Engineer: The target is a peptidyl-prolyl cis-trans isomerase, and the starting design is a 94-residue minibinder.

Target sequence: MTRWMAVLALAASVSVGQAQAQQAPQADPQNTLVLETTKGRILIALRTDLAPKHAERLKMLAREGYYNNVPFHRVIPGFMAQTGDGTRGDGTGGSKYPNLKAEFSKERFTRGVVGMARSMNPDSANSQFYIVYADAPHLNNDYTVVGRVIGGMDVADKLKPGEPVRDPDRITKMTVQSDGR

Starting design: MSELVKLALEIYEEVQKYILEVSGRDMEYEIEEEGNVLRMIVFDDEIELEMIIRKKENGKFVILKLKSSEGEAEALYEIFRTVVEKYVYLRNQQ

Folding the sequences together gives this model.
């Protein structure tokens, strides 16, 4: 399950246990988002154990095509990259569905964590989310953790920075992995 | 101690905790209160983070200014802004 031990161990080694350990369990495709972006592919494992309502919202919107061609409108080096405003593209918009109640947890905001953006009202998350670049303890217990990047964090690192971002990178397509899209 | 000063000190304590954790910086503060307006600067040798807040007659707080000095990393300013905005919001819900 640790990425750094990727499938390379399928090569014949003297350790039979090592070769078998390289066959880590496949991620849960029903709860993995595939983000095709202008900088490459990012894979996000949803934390349905922490934020079931938020995870379902992201899957539902992905299936509707809501996230297609949505900019990374706010990207702050050393902090996070924000996206998911499919109606206005500038952080002021959201989906047609009601805002979600907070699903706060003890999960820390560390590099690769995916959080739900919100206004100052804790129960105002809707469609926008962010990928954390580095430890952000000021968000702990106060924002919903919805997932974690399990592939393409190096792609996320290449996103064009700004607030606002001029000529931003975009999600070209977002799918749920199990859907084959 | 005025309510503005209490609010500012709560903000300072949380900001300093997070800035220390992410950067190792041990920052100081200064507070100036004049009537219903408070200015706080959180600073060290290199960085200055400034807020100005006002307590309105209806008891609610408003943020008049949030800024960082030149050369400051955006991530530290975002910690400052997030904490200030949170504490003002929570006080306005009371």
């Amino acid at each position: 399950m640790t990425r750094w031990m990727a499938v390379l161990a399928l090569a014949a080694s003297v350790s039979v246990g090592q070769a078998q350990a390289q066959q880590a369990p496949q991620a849960d495709p029903q709860n993995t988002l595939v983000l095709e972006t202008t900088k490459g592919r990012i894979l996000i494992a949803l934390r349905t154990d922490l934020a079931p309502k938020h995870a379902e919202r992201l899957k539902m919107l992905a299936r509707e095509g809501y996230y297609n061609n949505v900019p990374f409108h706010r990207v702050i080096p050393g902090f996070m990259a924000q996206t998911g405003d499919g109606t206005r593209g500038d952080g002021t918009g959201g989906s047609k569905y009601p805002n979600l109640k907070a699903e706060f947890s003890k999960e820390r905001f560390t590099r690769g964590v995916v959080g739900m953006a919100r206004s100052m009202n804790p129960d105002s998350a809707n469609s926008q989310f962010y990928i954390v670049y580095a430890d952000a303890p000021h968000l702990n217990n106060d924002y919903t953790v919805v997932g974690r990047v399990i592939g393409g964090m190096d792609v996320a690192d290449k996103l064009k920075p700004g607030e606002p971002v001029r000529d931003p990178d975009r999600i070209t397509k977002m799918t749920v992995q199990s859907d084959g899209r | 101690m005025s309510e503005l000063v209490k609010l500012a000190l709560e903000i300072y304590e949380e900001v300093q905790k997070y800035i220390l954790e992410v950067s190792g910086r041990d920052m100081e503060y200064e507070i100036e209160e004049e009537g219903n307006v408070l200015r706080m600067i959180v600073f060290d040798d290199e960085i200055e983070l400034e807020m100005i807040i006002r307590k309105k007659e209806n008891g609610k707080f408003v943020i008049l200014k949030l800024k960082s000095s030149e050369g400051e990393a955006e991530a530290l300013y975002e910690i400052f802004r997030t904490v200030v905005e949170k504490y003002v919001y929570l006080r306005n819900q009371q």

How does it sit?

Analyst: All the structures and outcomes here are computed predictions, not laboratory measurements. The binder uses two helices. On the first, Tyr18, Glu21 and Val22 gather around the target's Pro137, with Tyr18 also reaching His138 and Glu21 forming a salt bridge to Arg108.

On the second, Ala75 lies against the target's Gly78, while Glu78 pairs with target Arg74 and rests on Ile76 and Phe79. The binder's Ile79 and Thr82 meet target His138, Arg81 pairs with target Glu163, and Glu85 and Tyr89 lean on target Met120. This design is our initial reference.

Engineer: What happens with the binder mutations A75M and I79N?

Analyst: The design ranks far lower and sits differently. Ala75 touches the target's Gly78 and Ile79 its His138, but neither replacement keeps a steady contact. Methionine may be too bulky there, or asparagine too polar.

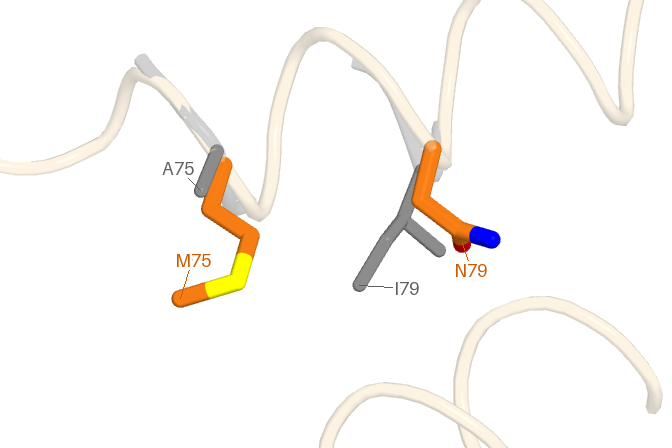
A75M and I79N, with the old binder laid onto the new pose; close-ups show old side chains gray, new ones orange and target residues blue, though none is near enough here. The close-ups each come from a single predicted structure, whose polar contacts are dashed; the discussion ignores those that don't recur across predictions.

Engineer: What about E21Y, A75L and E85V?

Analyst: That ranks lower. Tyr21 trades the salt bridge for hydrogen bonds to the target's Arg108 and Asp135, keeping Pro137. Leu75 meets target Phe79 instead of Gly78, and Val85 stays on Met120. Removing two acids might cost something, but the contacts give no clear explanation.

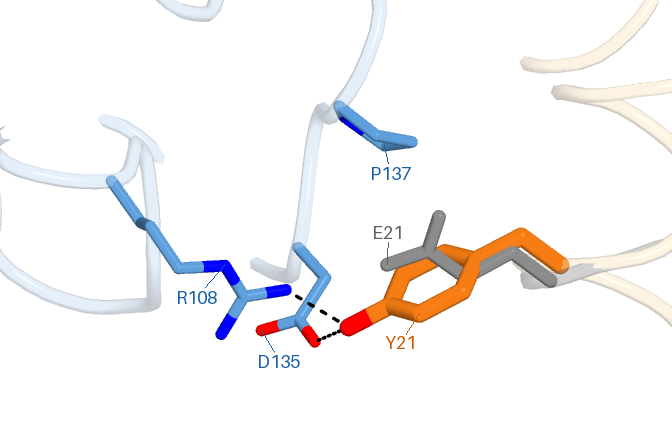
E21Y with target Arg108, Asp135 and Pro137.

Engineer: And T82V with Y89R, on the second helix?

Analyst: This design ranks higher and becomes the reference. Valine replaces threonine's hydroxyl with a methyl and touches the target's Leu139 as well as His138. Where Tyr89 simply rests on target Met120, Arg89 hydrogen-bonds to its backbone, lies against Pro122 and forms a salt bridge with Asp142, despite the nearby positive Arg118.

The binder's Val88 also picks up Met120, while Arg81 loses its pairing with target Glu163. Both mutations look chemically suitable, but their effects can't be separated.

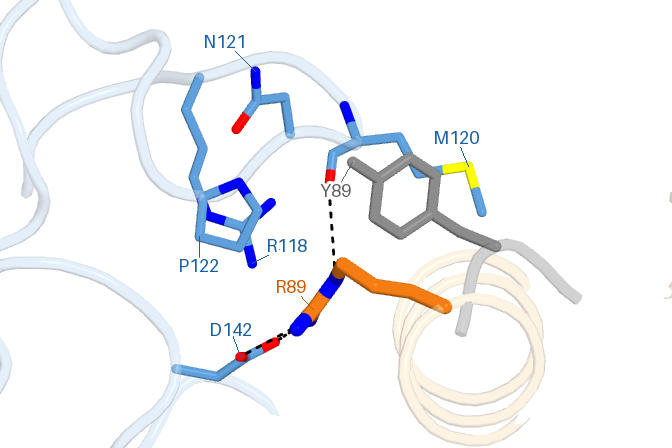
Y89R with target Arg118, Met120, Asn121, Pro122 and Asp142.

Engineer: How do Y18Q, E21W and V22S fare on the first helix?

Analyst: They rank far lower, with no reliable placement on the target. All three original residues touch the target's Pro137. Glutamine and serine probably strip nonpolar cover from its ring, and tryptophan adds considerable bulk.

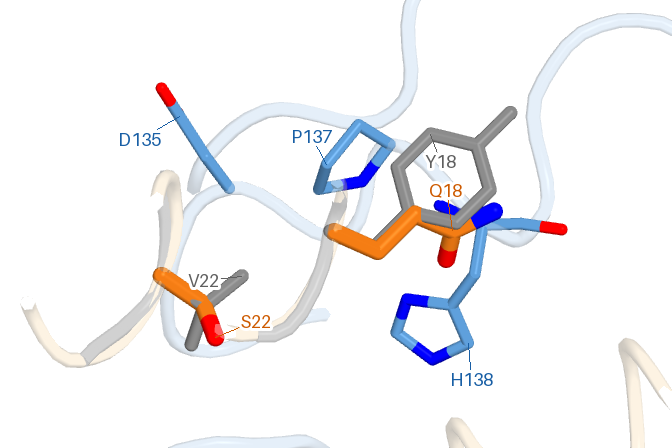
Y18Q and V22S laid onto the reference pose, with target Asp135, Pro137 and His138.

Engineer: Suppose we make E21V, I63M and R89W.

Analyst: The design ranks far lower, and its position is uncertain. In the reference, Glu21 touches the target's Pro137, and Ile63, on a strand, grazes Met120. Tryptophan cannot reproduce Arg89's salt bridge to target Asp142, which may be part of the cost.

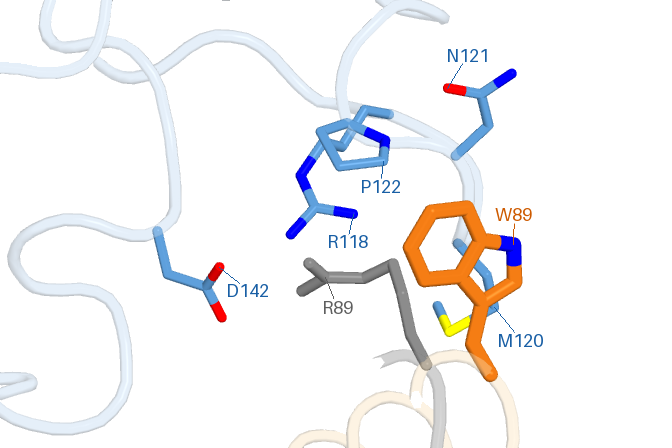
R89W with target Arg118, Met120, Asn121, Pro122 and Asp142.

Engineer: What do E74Q, E78D and V82A do?

Analyst: They rank far lower, without a dependable pose. The binder's loop residue Glu74 only brushes target Ile76, so I suspect the two shortened side chains. Aspartate keeps Glu78's charge but may not reach target Arg74, and alanine offers His138 and Leu139 less surface than valine.

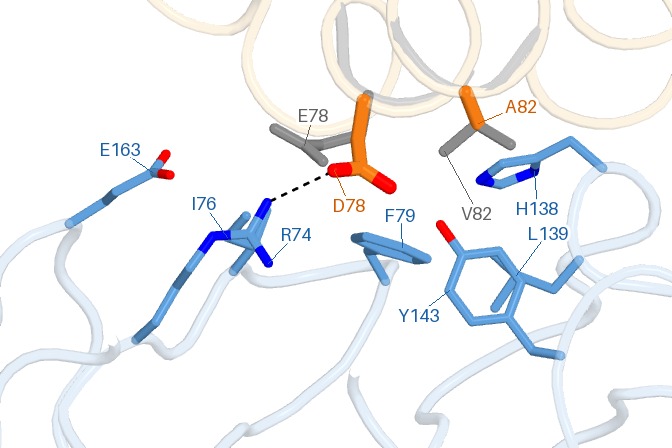
E78D and V82A with target Arg74, Ile76, Phe79, His138, Leu139, Tyr143 and Glu163.

Engineer: How about D26E, E72K and A75K?

Analyst: The design ranks about the same, so the reference stays. Binder loop positions 26 and 72 have no lasting target contact before or after. Lys75 rests on the target's Phe79, where alanine only skims Ile76 through Phe79, so a long, flexible side chain apparently fits.

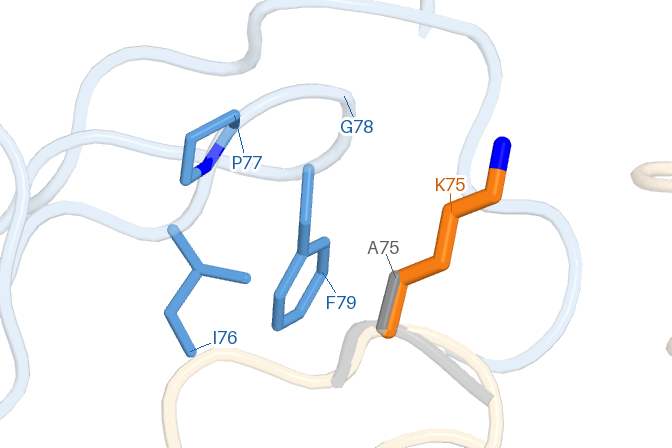
A75K with target Ile76, Pro77, Gly78 and Phe79.

Engineer: And E78A, V82I and R89K together?

Analyst: This one ranks far lower, with no trustworthy placement. Alanine removes the acid that pairs with the target's Arg74. Isoleucine could crowd target His138 and Leu139, and lysine, though positive, may not span Asp142 and the Met120 backbone as arginine does.

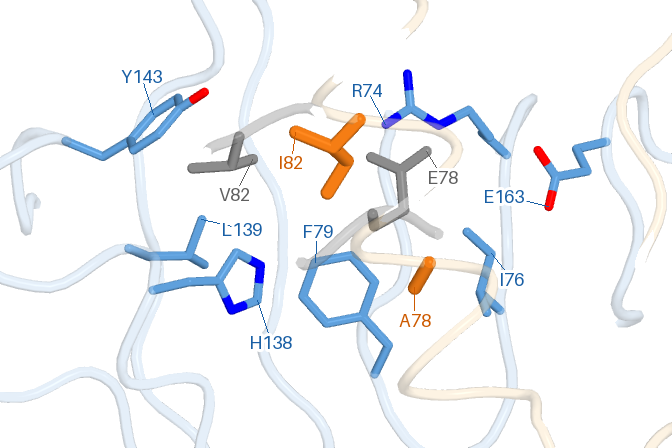
E78A and V82I with target Arg74, Ile76, Phe79, His138, Leu139, Tyr143 and Glu163.

Engineer: What comes of E72S, E74N and A75K?

Analyst: The design ranks higher, and all three carry forward into the new reference. Ser72 hydrogen-bonds to the target's Glu163, where Glu72 has no steady contact. Asn74 brushes target Ile76 as Glu74 does, Lys75 settles against Gly78, and the binder's Ile63 now rests on Met120.

Removing two acids near target Glu163 may ease repulsion. A75K also appears in the design that ranks level, which hints that the loop mutations matter, though nothing isolates them.

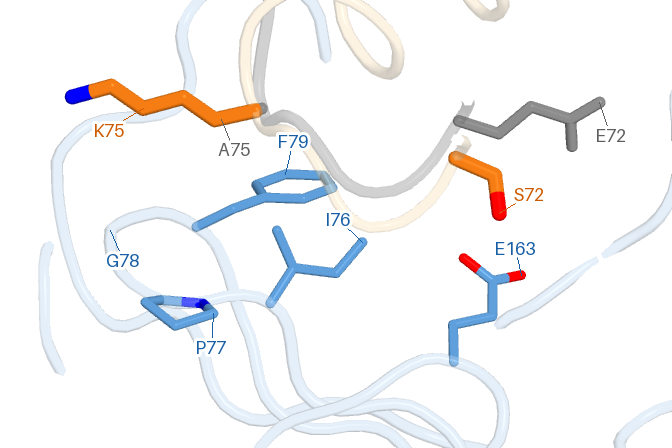
A75K and E72S with target Ile76, Pro77, Gly78, Phe79 and Glu163.

Engineer: Where do A73V and E78K land?

Analyst: They rank far lower, and the pose is unresolved. Lysine puts a positive charge where Glu78 pairs with the target's Arg74, probably turning attraction into repulsion. Valine also adds bulk where Ala73 skims target Ile76, Gly162 and Glu163.

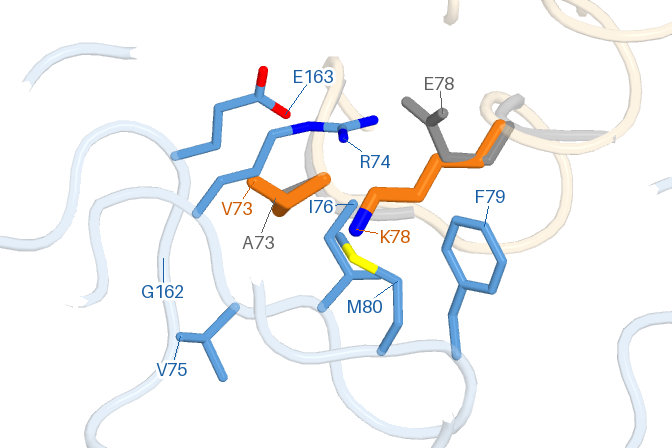
E78K and A73V laid onto the reference pose, with target Arg74, Val75, Ile76, Phe79, Met80, Gly162 and Glu163.

Engineer: What about Y18F and E85L?

Analyst: That pair ranks lower. Phe18 keeps tyrosine's contacts with the target's Pro137 and His138, and Leu85 stays on Met120, though the binder's Ile63 loses touch with it. Both mutations remove polar groups, but the contacts say little about why the design slips.

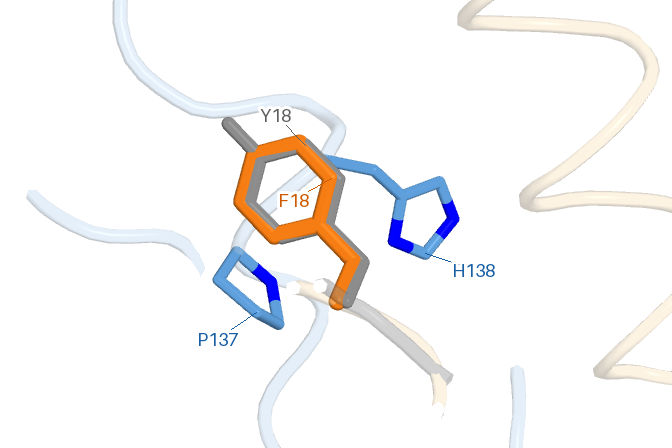
Y18F with target Pro137 and His138.

Engineer: How does the binder take E13R, V22L and E70Q?

Analyst: It ranks far lower and cannot be placed with confidence. Glu13 and Glu70 have no steady target contact, whereas Val22 sits on the target's Pro137. Leucine may fit less well there, though the charge changes could also matter.

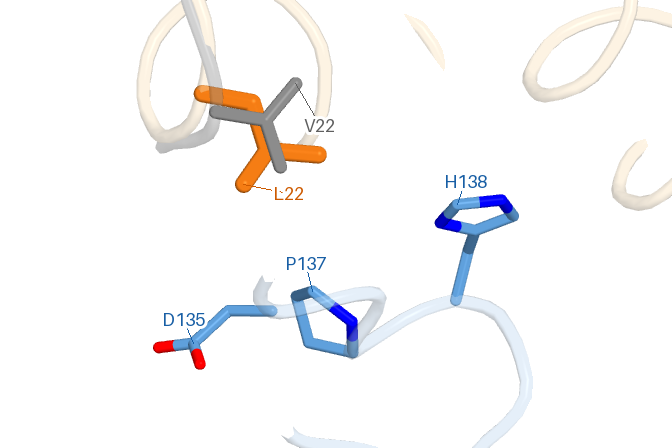
V22L with target Asp135, Pro137 and His138.

Engineer: And E13R with M27F and V62K?

Analyst: The design ranks far lower, with no settled pose. None of these positions holds a lasting target contact in the reference, so the interface doesn't explain it. A disturbance to the binder's own fold is one possibility.

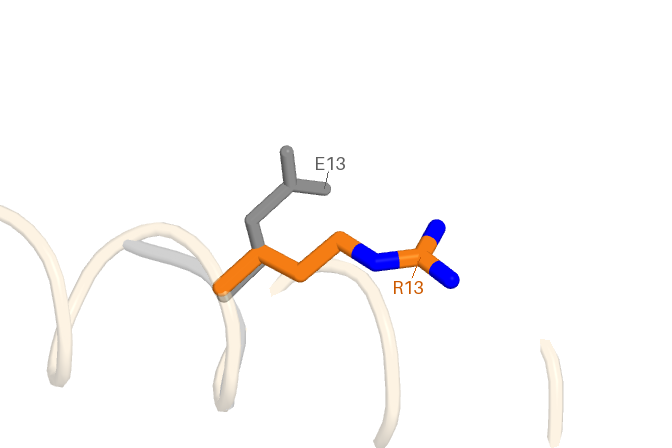
E13R, with no target residue close enough to draw.

Engineer: What follows from V22H and K86N?

Analyst: A far lower rank, and no reliable pose. Histidine is larger and more polar than the valine against the target's Pro137. Asparagine also removes a positive charge that grazes target Asp142. Either could contribute.

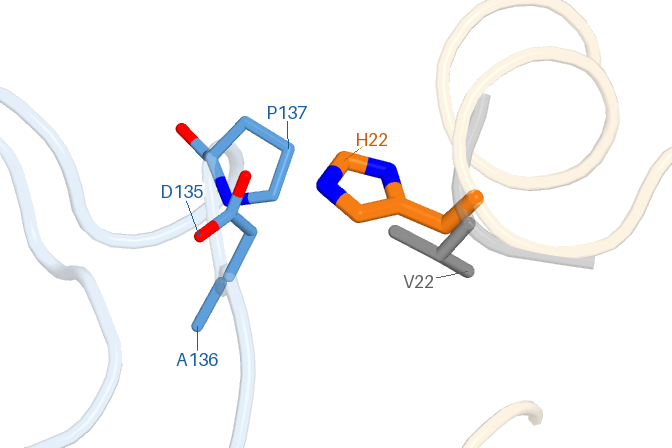
V22H laid onto the reference pose, with target Asp135, Ala136 and Pro137.

Engineer: Take A73L, I79A and E85L.

Analyst: Together they rank far lower, leaving the placement in doubt. Leu73 may crowd the target's Gly162 and Glu163, and Ala79 gives up much of the side chain that meets target His138. E85L, at target Met120, recurs from an earlier design that also ranks lower, but never appears alone.

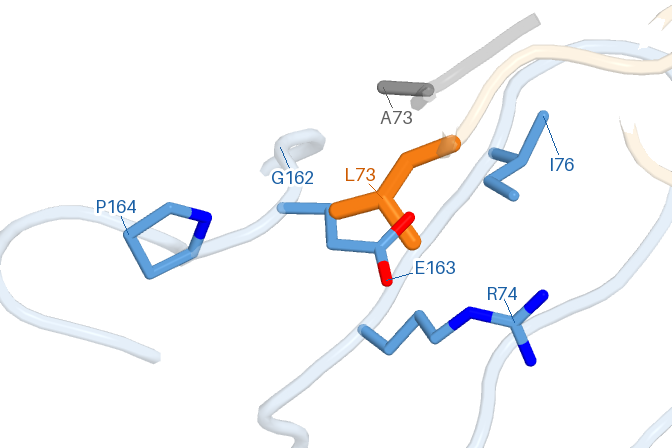
A73L laid onto the reference pose, with target Arg74, Ile76, Gly162, Glu163 and Pro164.

Engineer: What do K86H, V88M and R89N give?

Analyst: A design that ranks far lower and lacks a dependable pose. Lys86 and Val88 only lightly touch the target's Asp142 and Met120, respectively. Asparagine has neither Arg89's reach nor its charge, so the region facing Asp142 probably loses both positive groups.

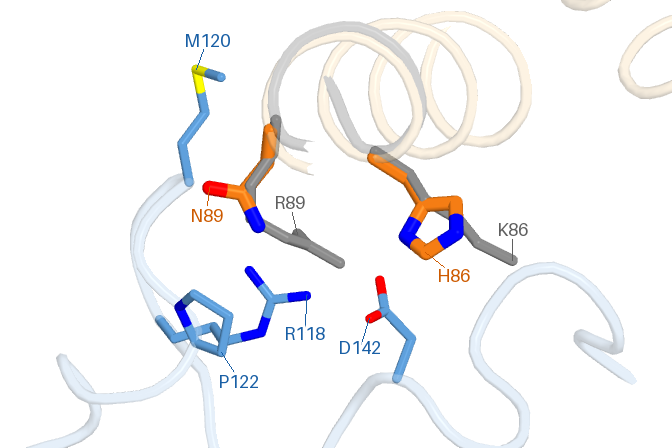
R89N and K86H laid onto the reference pose, with target Arg118, Met120, Pro122 and Asp142.

Engineer: How about E78T with K86H?

Analyst: It ranks far lower, with the binder's position unclear. Short, neutral threonine cannot form Glu78's salt bridge to the target's Arg74. That fits the other replacements at 78, although K86H, beside target Asp142, may share the blame.

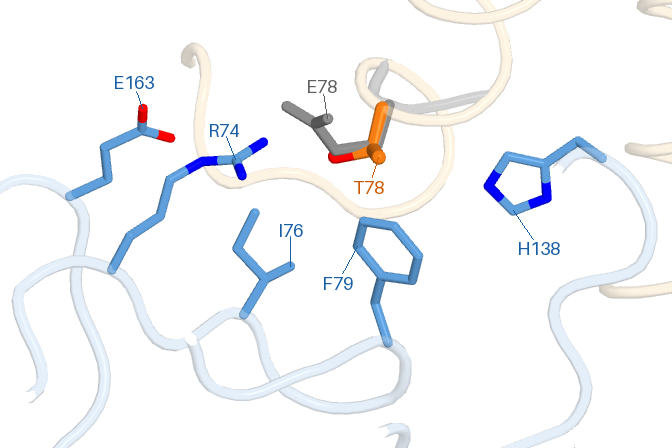
E78T laid onto the reference pose, with target Arg74, Ile76, Phe79, His138 and Glu163.

Engineer: And E21Y with S72R?

Analyst: These rank far lower, with no credible placement. Tyrosine enlarges the residue beside the target's Pro137, and arginine replaces the serine that hydrogen-bonds to Glu163. Opposite charges might be expected to attract, but arginine may be too long for this loop. The two effects can't be told apart.

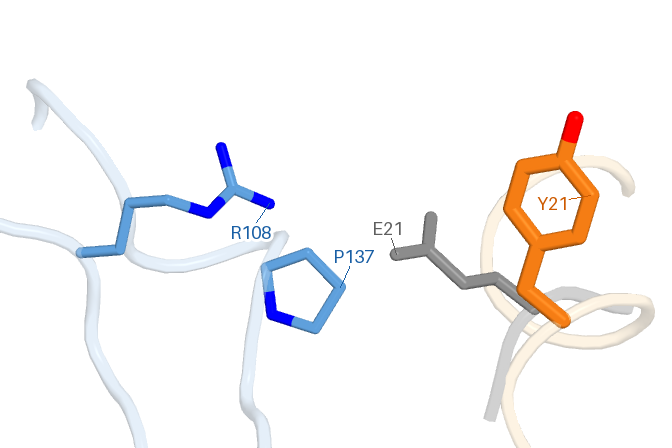
E21Y laid onto the reference pose, with target Arg108 and Pro137.

Engineer: Which design is best overall?

Analyst: The one carrying E72S, E74N, A75K, T82V and Y89R. It ranks higher than the start, and its interface is predicted with confidence.

Final design: MSELVKLALEIYEEVQKYILEVSGRDMEYEIEEEGNVLRMIVFDDEIELEMIIRKKENGKFVILKLKSSEGSANKLYEIFRVVVEKYVRLRNQQ

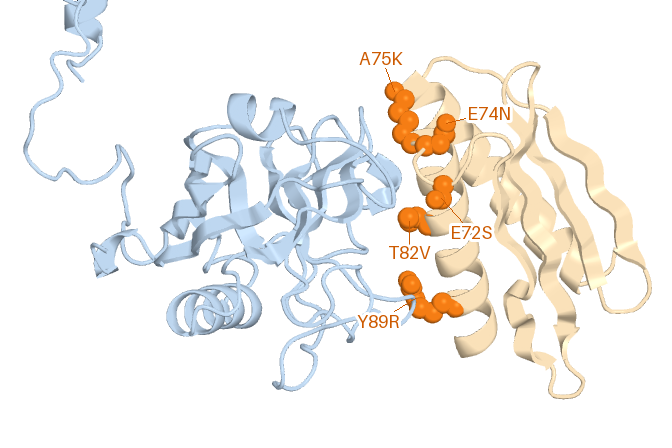
The final complex, with the target pale blue, the binder pale orange and side chains that differ from the start as orange spheres.

Engineer: So what does this target want from a binder?

Analyst: The predictions favor close packing around the target's Pro137, His138 and Leu139, supplied by the binder's Tyr18, Glu21, Val22, Ile79 and Val82. They favor two charged anchors: a glutamate at 78 reaching target Arg74, and an arginine at 89 reaching target Asp142 and the Met120 backbone. The binder's Ile63 and Glu85 add cover on Met120. Near target Glu163, small, neutral binder residues do well, with serine at 72 offering a hydrogen bond, and lysine fits at 75.

Since mutations always come in groups, the cautions are inferences. The predictions disfavor shortening, neutralizing or reversing Glu78, replacing Arg89, shrinking Ile79, resizing Val22 or Val82, and adding bulk at 21 or 73. Swapping Glu85 for a hydrophobic residue also appears only in designs that rank lower.